# A nanobody against an IucA/IucC-like protein from Achromobacter

Target sequence: MCAGTLRGNSTMIPVLAPLFPGDWAAHGDGVALAGENACGQPTVAQLLEDAEALPLILARQARHFGAAALAPVASVWTLTYFWRLLPPVAAAASVLQRVLPTAARQVKPQFDGDGAVLRLLIPHDGQAQPGRDTHARYAPLLHEHLEPLATRLAQCARLSPKITWGNVARYLDLTLSQLMQAMPGNSQLAQDRALLLDAPLWRGEPNPMYRAPREVLRDTPQGPRARALLRRCCLYYMLPGHGYCDLCPLSAPNRPTRETRGA

Starting nanobody (VHH): EVQLVESGGGLVQAGGSLRLSCAASGRTASLFDMGWFRQAPGKERTFVARILIPFGDTYYADSVKGRFTISRDNAKNTVYLQMNSLKPEDTAIYYCAASRPGRSKLDADYWGQGTQVTVSS

Structure prediction before any mutation:
Amino acid sequence: MCAGTLRGNSTMIPVLAPLFPGDWAAHGDGVALAGENACGQPTVAQLLEDAEALPLILARQARHFGAAALAPVASVWTLTYFWRLLPPVAAAASVLQRVLPTAARQVKPQFDGDGAVLRLLIPHDGQAQPGRDTHARYAPLLHEHLEPLATRLAQCARLSPKITWGNVARYLDLTLSQLMQAMPGNSQLAQDRALLLDAPLWRGEPNPMYRAPREVLRDTPQGPRARALLRRCCLYYMLPGHGYCDLCPLSAPNRPTRETRGA
Amino acid sequence: EVQLVESGGGLVQAGGSLRLSCAASGRTASLFDMGWFRQAPGKERTFVARILIPFGDTYYADSVKGRFTISRDNAKNTVYLQMNSLKPEDTAIYYCAASRPGRSKLDADYWGQGTQVTVSS
Repeated sequence: MCAGTLRGNSTMIPVLAPLFPGDWAAHGDGVALAGENACGQPTVAQLLEDAEALPLILARQARHFGAAALAPVASVWTLTYFWRLLPPVAAAASVLQRVLPTAARQVKPQFDGDGAVLRLLIPHDGQAQPGRDTHARYAPLLHEHLEPLATRLAQCARLSPKITWGNVARYLDLTLSQLMQAMPGNSQLAQDRALLLDAPLWRGEPNPMYRAPREVLRDTPQGPRARALLRRCCLYYMLPGHGYCDLCPLSAPNRPTRETRGA
Repeated sequence: EVQLVESGGGLVQAGGSLRLSCAASGRTASLFDMGWFRQAPGKERTFVARILIPFGDTYYADSVKGRFTISRDNAKNTVYLQMNSLKPEDTAIYYCAASRPGRSKLDADYWGQGTQVTVSS
């Protein structure tokens, strides 16, 4: 029932505000409570189940880039998605032990005219679940939202799930590392990050978010320095008018063996 | 709501350097991909440089690679463009721009009012 609900505006969920002070507030407001005007808007689950909804969103993104190939468009599209979704959800799960309602059937996305994600609406501010382990606190996000999303993107855009999960890992690493810098004594936060990003297995299977980065030497004004590469390329370089970023594992200076011996 | 204010423009001799600054309102620099564009008299606005969230990946137009450097100071909500080895063809109004992630580097959602850079021979 959507009628009669007392909802705040579409700004940052109040319980999250202490986790995103000052400059970081912009990372915390990508997820908001659904207001009355969101009643009837489709959920992520409905958009993934519909044969045409996600392809049409990606077609708008492809037109925005002037691109023909959908895989790089879809990969970059997930960046618009994950920077909005992952910081607030991971902060809640790892700092507050609070599980937000992030299953794909519970989340209503908002898009701009080009199909980029603006915000993700959830029905309530979740529930504290102290004592639940990392797998349980992350299960709605990882298994009930991101797995179906990665599967559907592979089907409709031919985007390898390895790339999608690499993009997930990038934004989880950003969020959890910054929180750990702010809260260096928080053992649950450190454990969550280690299990999500630094363990080769997740529930007994290969961990798609595992971040065993490769390092290369790069010249700097202070001499050669080791730089950790992104484990997976986000395919941004394949879009018209774009090139490789400095950390892309696919660029020639960053490729292993013979191409890197002169770096 | 998003406001971008450029500064640091001026007159400089060829071969010289300038540093442009873009002060962003609120928390814009930490939320958006930030960039610089320029417009020479009688020409279309063109891309110069962009810096992406979350990791600060940078991109440059071919005409400025190796000479210009974009950087971001999130604590100050400021984006910089260091311009070295300036040429007369770099003369333009330089605009700061902010984009949500996943936008083409040829477009932006928000624009500043611009700062004039003039490079004399």

The target is an aerobactin siderophore biosynthesis IucA/IucC-like C-terminal domain-containing protein. Its site combines helices bearing Phe65, Trp83, Arg170 and Tyr236 with loops bearing Asp114 and His242. Both chains are numbered sequentially, with no antibody numbering scheme.

Binding has not been measured: every structure and outcome here is a computed prediction. Each variant is made from, and compared with, the running best, initially the starting nanobody.

## CDR2 and CDR3 across the site

The I53L/F55L variant should bind about as avidly as the running best, and is not kept. Binder Ile53 rests against target Trp83, whereas Leu53 has no steady partner. Leu55, like Phe55, meets target Arg170, but trades target Leu174 for Leu230. In CDR1, Arg27 swaps a hydrogen bond to the target's Gly22 backbone for a salt bridge to its Asp29, and Leu31 gains target His27. Gains and losses may cancel.

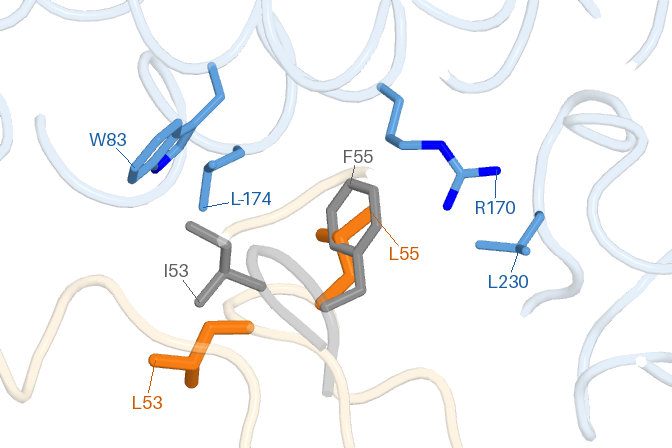
I53L/F55L, with old side chains in gray, new ones in orange, and target Trp83, Arg170, Leu174 and Leu230 in blue. In every panel, a dashed line is a polar contact in that particular model; the discussion ignores those that don't recur across predictions.

Checked in silico, Y59F/R103N looks like a downgrade. Binder Tyr59 lies along target Gly243, Tyr244 and Cys245, while binder Arg103 contacts target His64 and forms a salt bridge with its Asp114. The variant cannot be placed reliably. Short, neutral asparagine cannot make that bridge, a plausible cost, though the missing tyrosine hydroxyl may also matter.

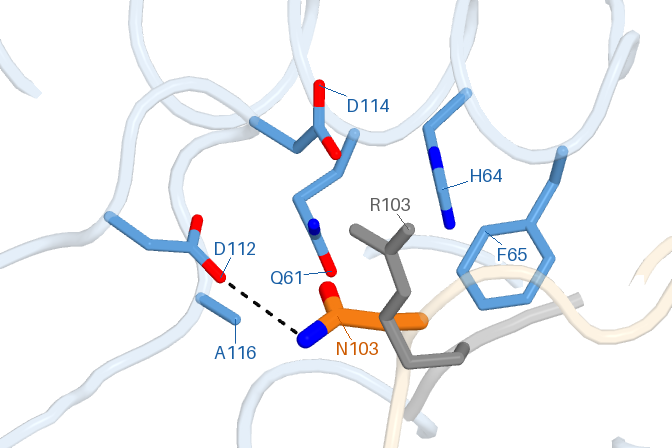
R103N with target His64, Phe65, Asp112 and Asp114.

Following R100G, the target is predicted to be bound less well. Binder Arg100 only grazes target Leu118, and the variant's placement is uncertain, so contacts do not explain the loss. Glycine may make CDR3 too flexible.

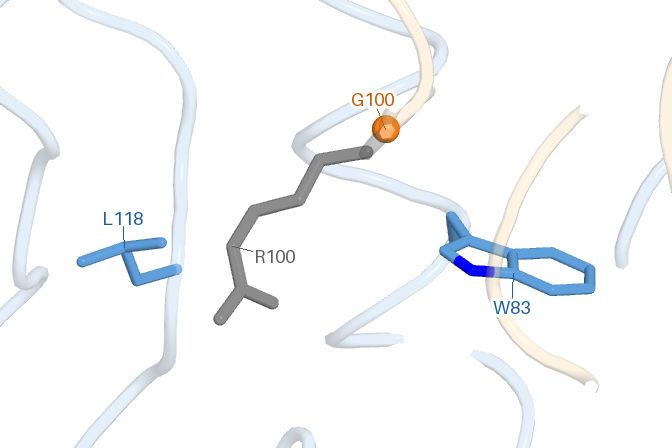
R100G with target Trp83 and Leu118.

The G102E variant should bind less avidly than the running best. Binder Gly102 lightly brushes target Gln61, Phe65, Val76, Thr80 and Tyr236. No dependable pose emerges with glutamate, perhaps because this enclosed spot has little room for a charged side chain.

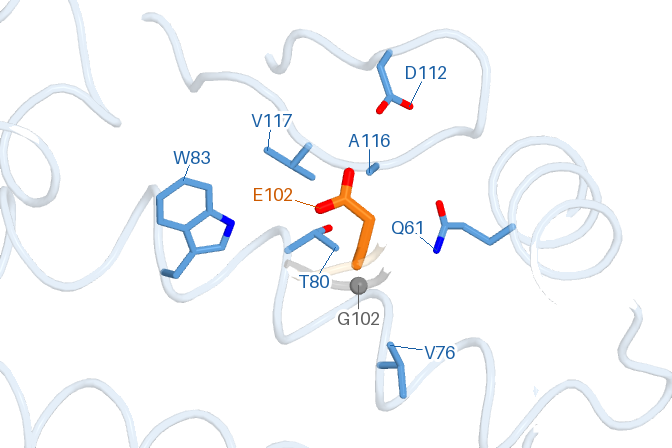
G102E, laid onto the earlier pose, among target Gln61, Val76, Thr80 and Trp83.

## CDR1 and its neighbouring loops

In silico, S30L comes out as a step down. Binder Ser30 hydrogen-bonds to the backbone of target Asp23. Leucine has no hydroxyl to offer, which may explain why the variant finds no clear position.

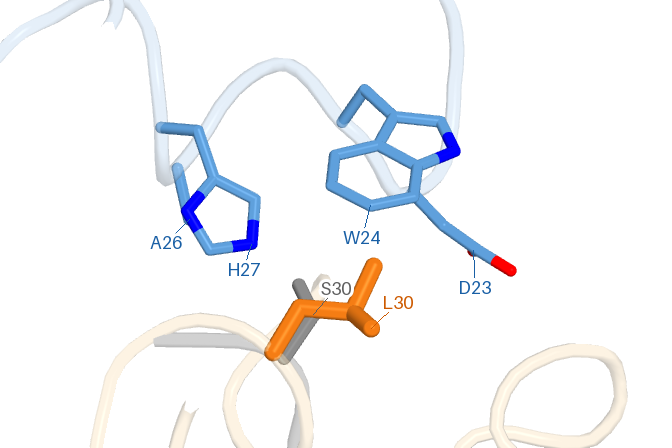
S30L, laid onto the earlier pose, beside target Asp23, Trp24, Ala26 and His27.

After R27Q/R100E, binding is expected to weaken. Binder Arg27 lies against target Gly22 and Asp23, hydrogen-bonding to the Gly22 backbone, while binder Arg100 makes little contact. The variant's contacts are uncertain. Removing two positive charges and adding a negative one may suit this aspartate-bearing site poorly.

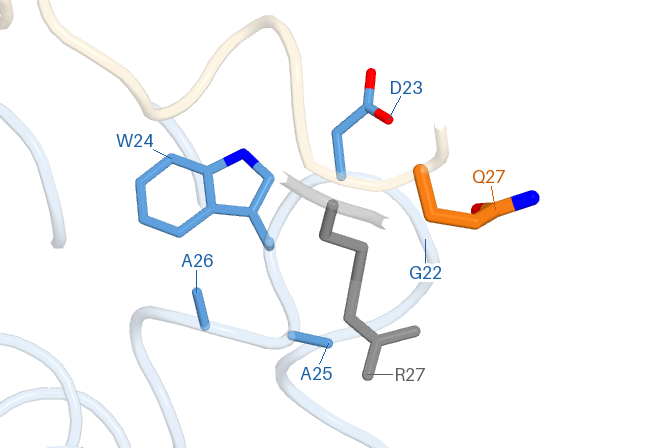
R27Q with target Gly22, Asp23 and Trp24.

The P54L/K105G variant should hold the target less tightly than the running best. Binder Pro54 sits against target Tyr171 and Leu174, and binder Lys105 meets target His242 through packing and a backbone hydrogen bond. No trustworthy new pose is available. Both edits give the backbone more freedom and could loosen their loops, but their effects cannot be separated.

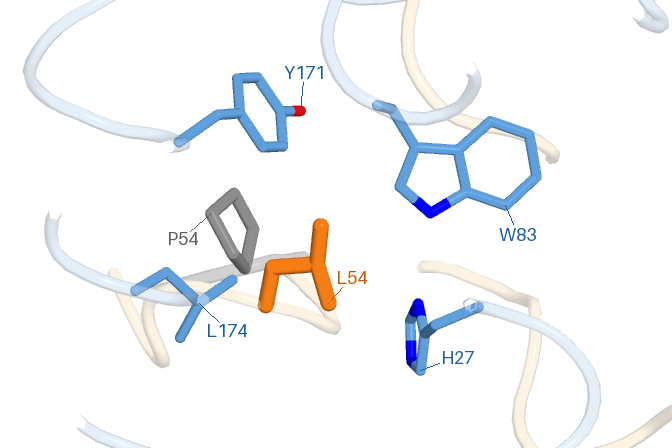
P54L with target His27, Trp83, Tyr171 and Leu174.

## Around target Arg170 and Asp23

When modelled, D57Y looks like a downgrade. Binder Asp57 forms a salt bridge with target Arg170 and touches its Cys245, but also lies near the like-charged target Asp246. Tyrosine removes both attraction and repulsion, and the pose becomes uncertain. The bridge may be the more important of the two.

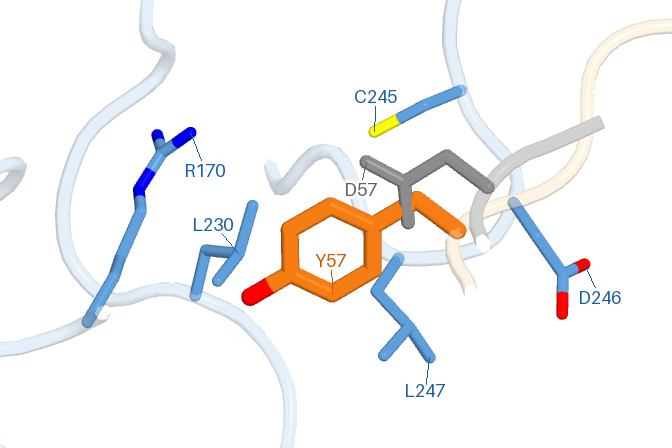
D57Y with target Arg170, Cys245 and Asp246.

Following R27M/L31I, the target is predicted to be bound less well. Methionine cannot reproduce binder Arg27's hydrogen bond to target Gly22, and isoleucine branches closer to the backbone where binder Leu31 meets target Ala26. Either could hurt, and there is no reliable pose to consult.

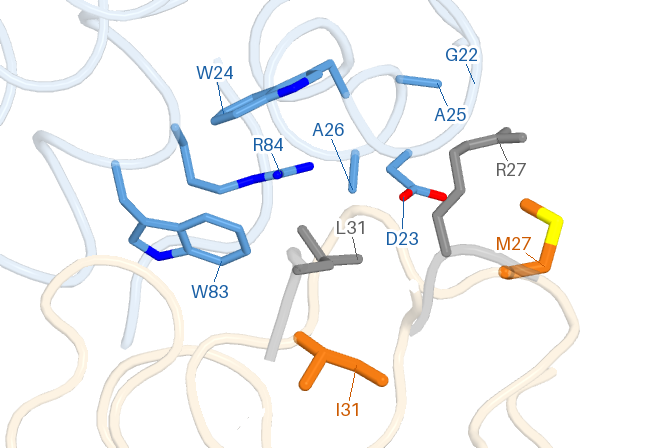
R27M/L31I, laid onto the earlier pose, with target Gly22, Asp23, Ala26 and Trp83.

The D57F variant should bind less avidly than the running best. Like tyrosine, phenylalanine cannot form the salt bridge to target Arg170, and placement is again unclear. Both rings fare poorly, suggesting that lost charge or added bulk matters more than the hydroxyl. The starting nanobody remains the running best.

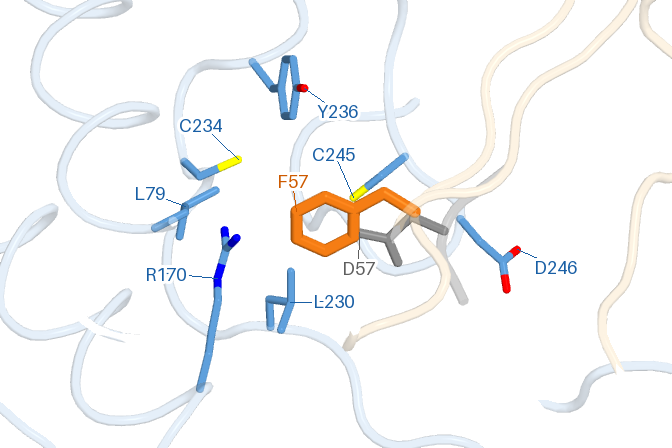
D57F with target Arg170, Tyr236, Cys245 and Asp246.

## Around target His242 and Tyr236

Checked in silico, F55L/K105P looks like a large upgrade, and becomes the running best. Binder Phe55 lies against target Arg170 and Leu174, whereas Leu55 only skims target Arg170, Arg227 and Leu230. Pro105 gives up Lys105's backbone hydrogen bond to target His242 but nestles against target Phe65, Gly241 and His242. Binder Phe47 and Tyr59 also reach that histidine, and binder Leu106 meets target Pro240.

Proline restricts the backbone and may hold CDR3 in a shape that fits this target loop. F55L appeared earlier in a neutral pair, which hints at K105P, but neither edit is tested alone.

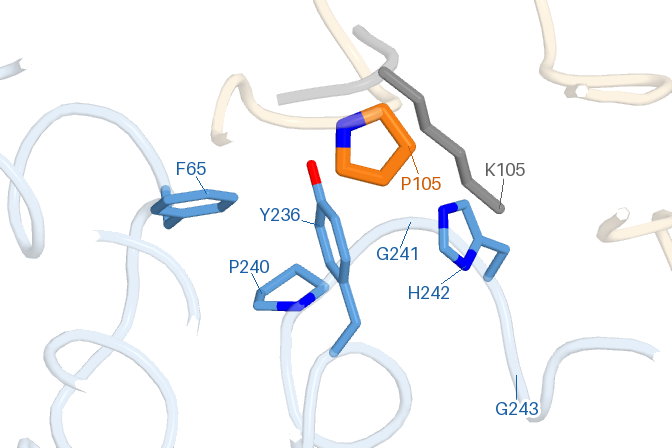
K105P with target Phe65, Pro240, Gly241 and His242.

Following D33E, the target is predicted to be bound better, and this edit is also carried forward. Binder Asp33 has no steady partner, but Glu33, one methylene longer, hydrogen-bonds to target Tyr236. The pose shifts, bringing binder Phe32 onto target Leu79, Thr80 and Trp83.

In exchange, binder Leu31 leaves target Ala26, binder Phe47 leaves target His242, and binder Arg50 loses its hydrogen bond to target Tyr236. The longer reach and new aromatic packing seem to outweigh these losses.

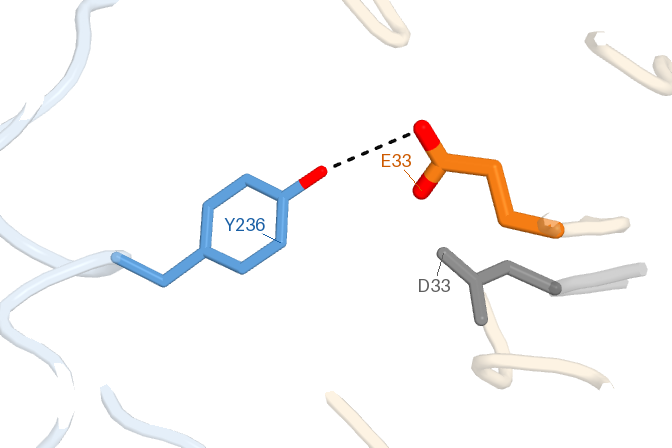
D33E with target Tyr236.

## CDR1 and CDR2 against the target helices

The F32L/P54G variant should bind far less avidly than the running best. In the shifted pose, binder Phe32 and Pro54 both press on target Trp83. Leu32 merely brushes target Tyr171, and Gly54 scarcely reaches target His27 and Leu174. Binder Gly102 gains a backbone hydrogen bond to target His64, apparently too little to offset the loss of two rings against the tryptophan.

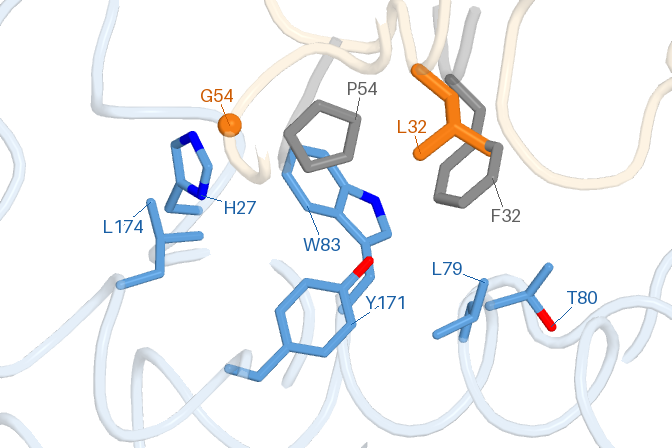
F32L/P54G with target Leu79, Thr80, Trp83 and Tyr171.

In silico, F32Y/L52F comes out as a downgrade. Binder Tyr32 adds hydrogen bonds to target Thr80 but loses target Leu79. Binder position 52 moves from target Tyr236 to that leucine, and binder Pro101 leaves target Trp83. There are gains too: binder Pro54, Leu55 and Gly102 reach target Tyr171, Leu174 and His64, respectively. The larger side chains may disturb packing that is worth more than the added contacts.

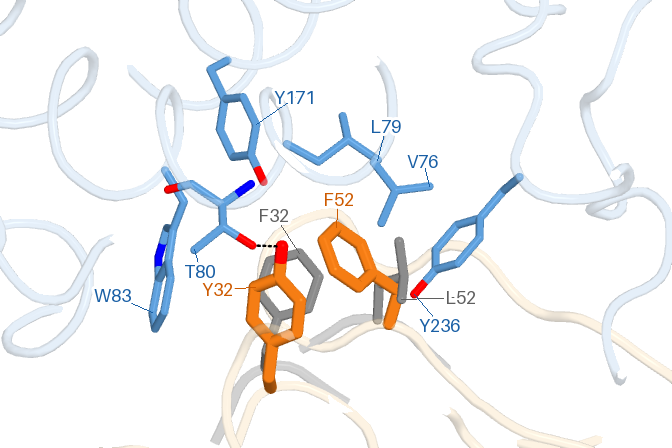
F32Y/L52F with target Leu79, Thr80, Trp83 and Tyr236.

After L55Q/T58P, binding is expected to be far weaker. In the running best, Leu55 rests on target Arg170 and Tyr171, and Thr58 shares a backbone-to-backbone hydrogen bond with target Asp246. The variant cannot be positioned with confidence. Glutamine brings polarity to a packing position, while proline lacks a backbone NH and may distort the strand. Either could contribute.

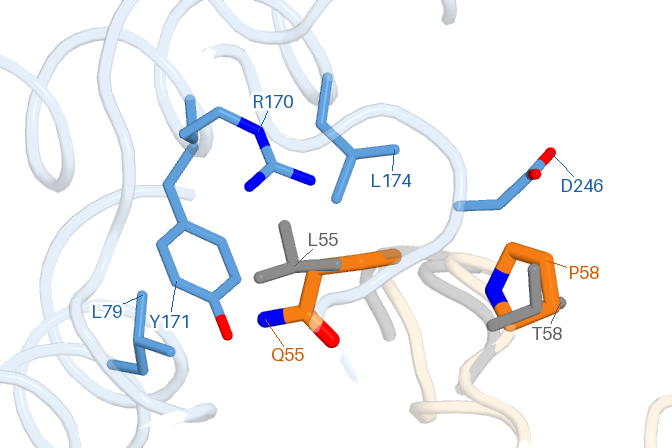
L55Q/T58P, laid onto the earlier pose, with target Arg170, Tyr171 and Asp246.

## The whole interface

The best design overall carries D33E/F55L/K105P. It is predicted to bind far better than the starting nanobody, with moderate confidence in the modelled interface.

Final sequence: EVQLVESGGGLVQAGGSLRLSCAASGRTASLFEMGWFRQAPGKERTFVARILIPLGDTYYADSVKGRFTISRDNAKNTVYLQMNSLKPEDTAIYYCAASRPGRSPLDADYWGQGTQVTVSS

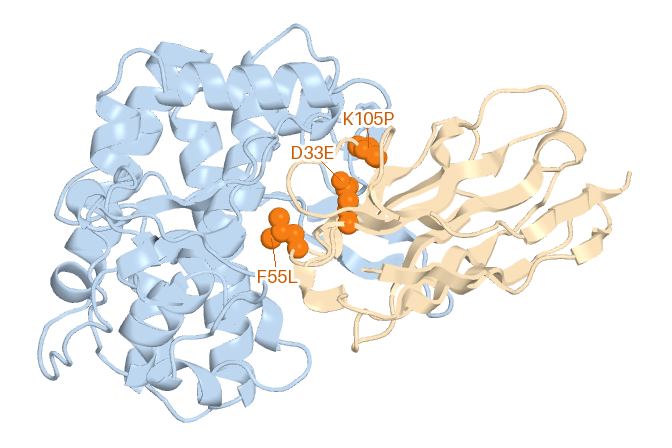
The final complex, with the target pale blue, the binder pale orange and the D33E/F55L/K105P side chains as orange spheres.

The predictions favor a binder that covers target Trp83 with nonpolar rings, here Phe32, Pro54 and Pro101. Around target Tyr236 they favor an acid long enough to hydrogen-bond, Glu33, alongside packing from binder Arg50, Leu52 and Tyr59. Binder Leu55 and Pro105 are favored as a pair, facing target Arg170 and His242, respectively. Two salt bridges persist, binder Asp57 to target Arg170 and binder Arg103 to target Asp114, accompanied by backbone hydrogen bonds from binder Thr58 and Ser104.

The predictions disfavor aromatic rings at binder position 57, glutamate at 102, glycine at 100 and leucine at 30, all tested on the starting design. Paired edits also argue against shrinking binder residues 32 and 54 together, enlarging 32 and 52 together, or combining a polar residue at 55 with proline at 58.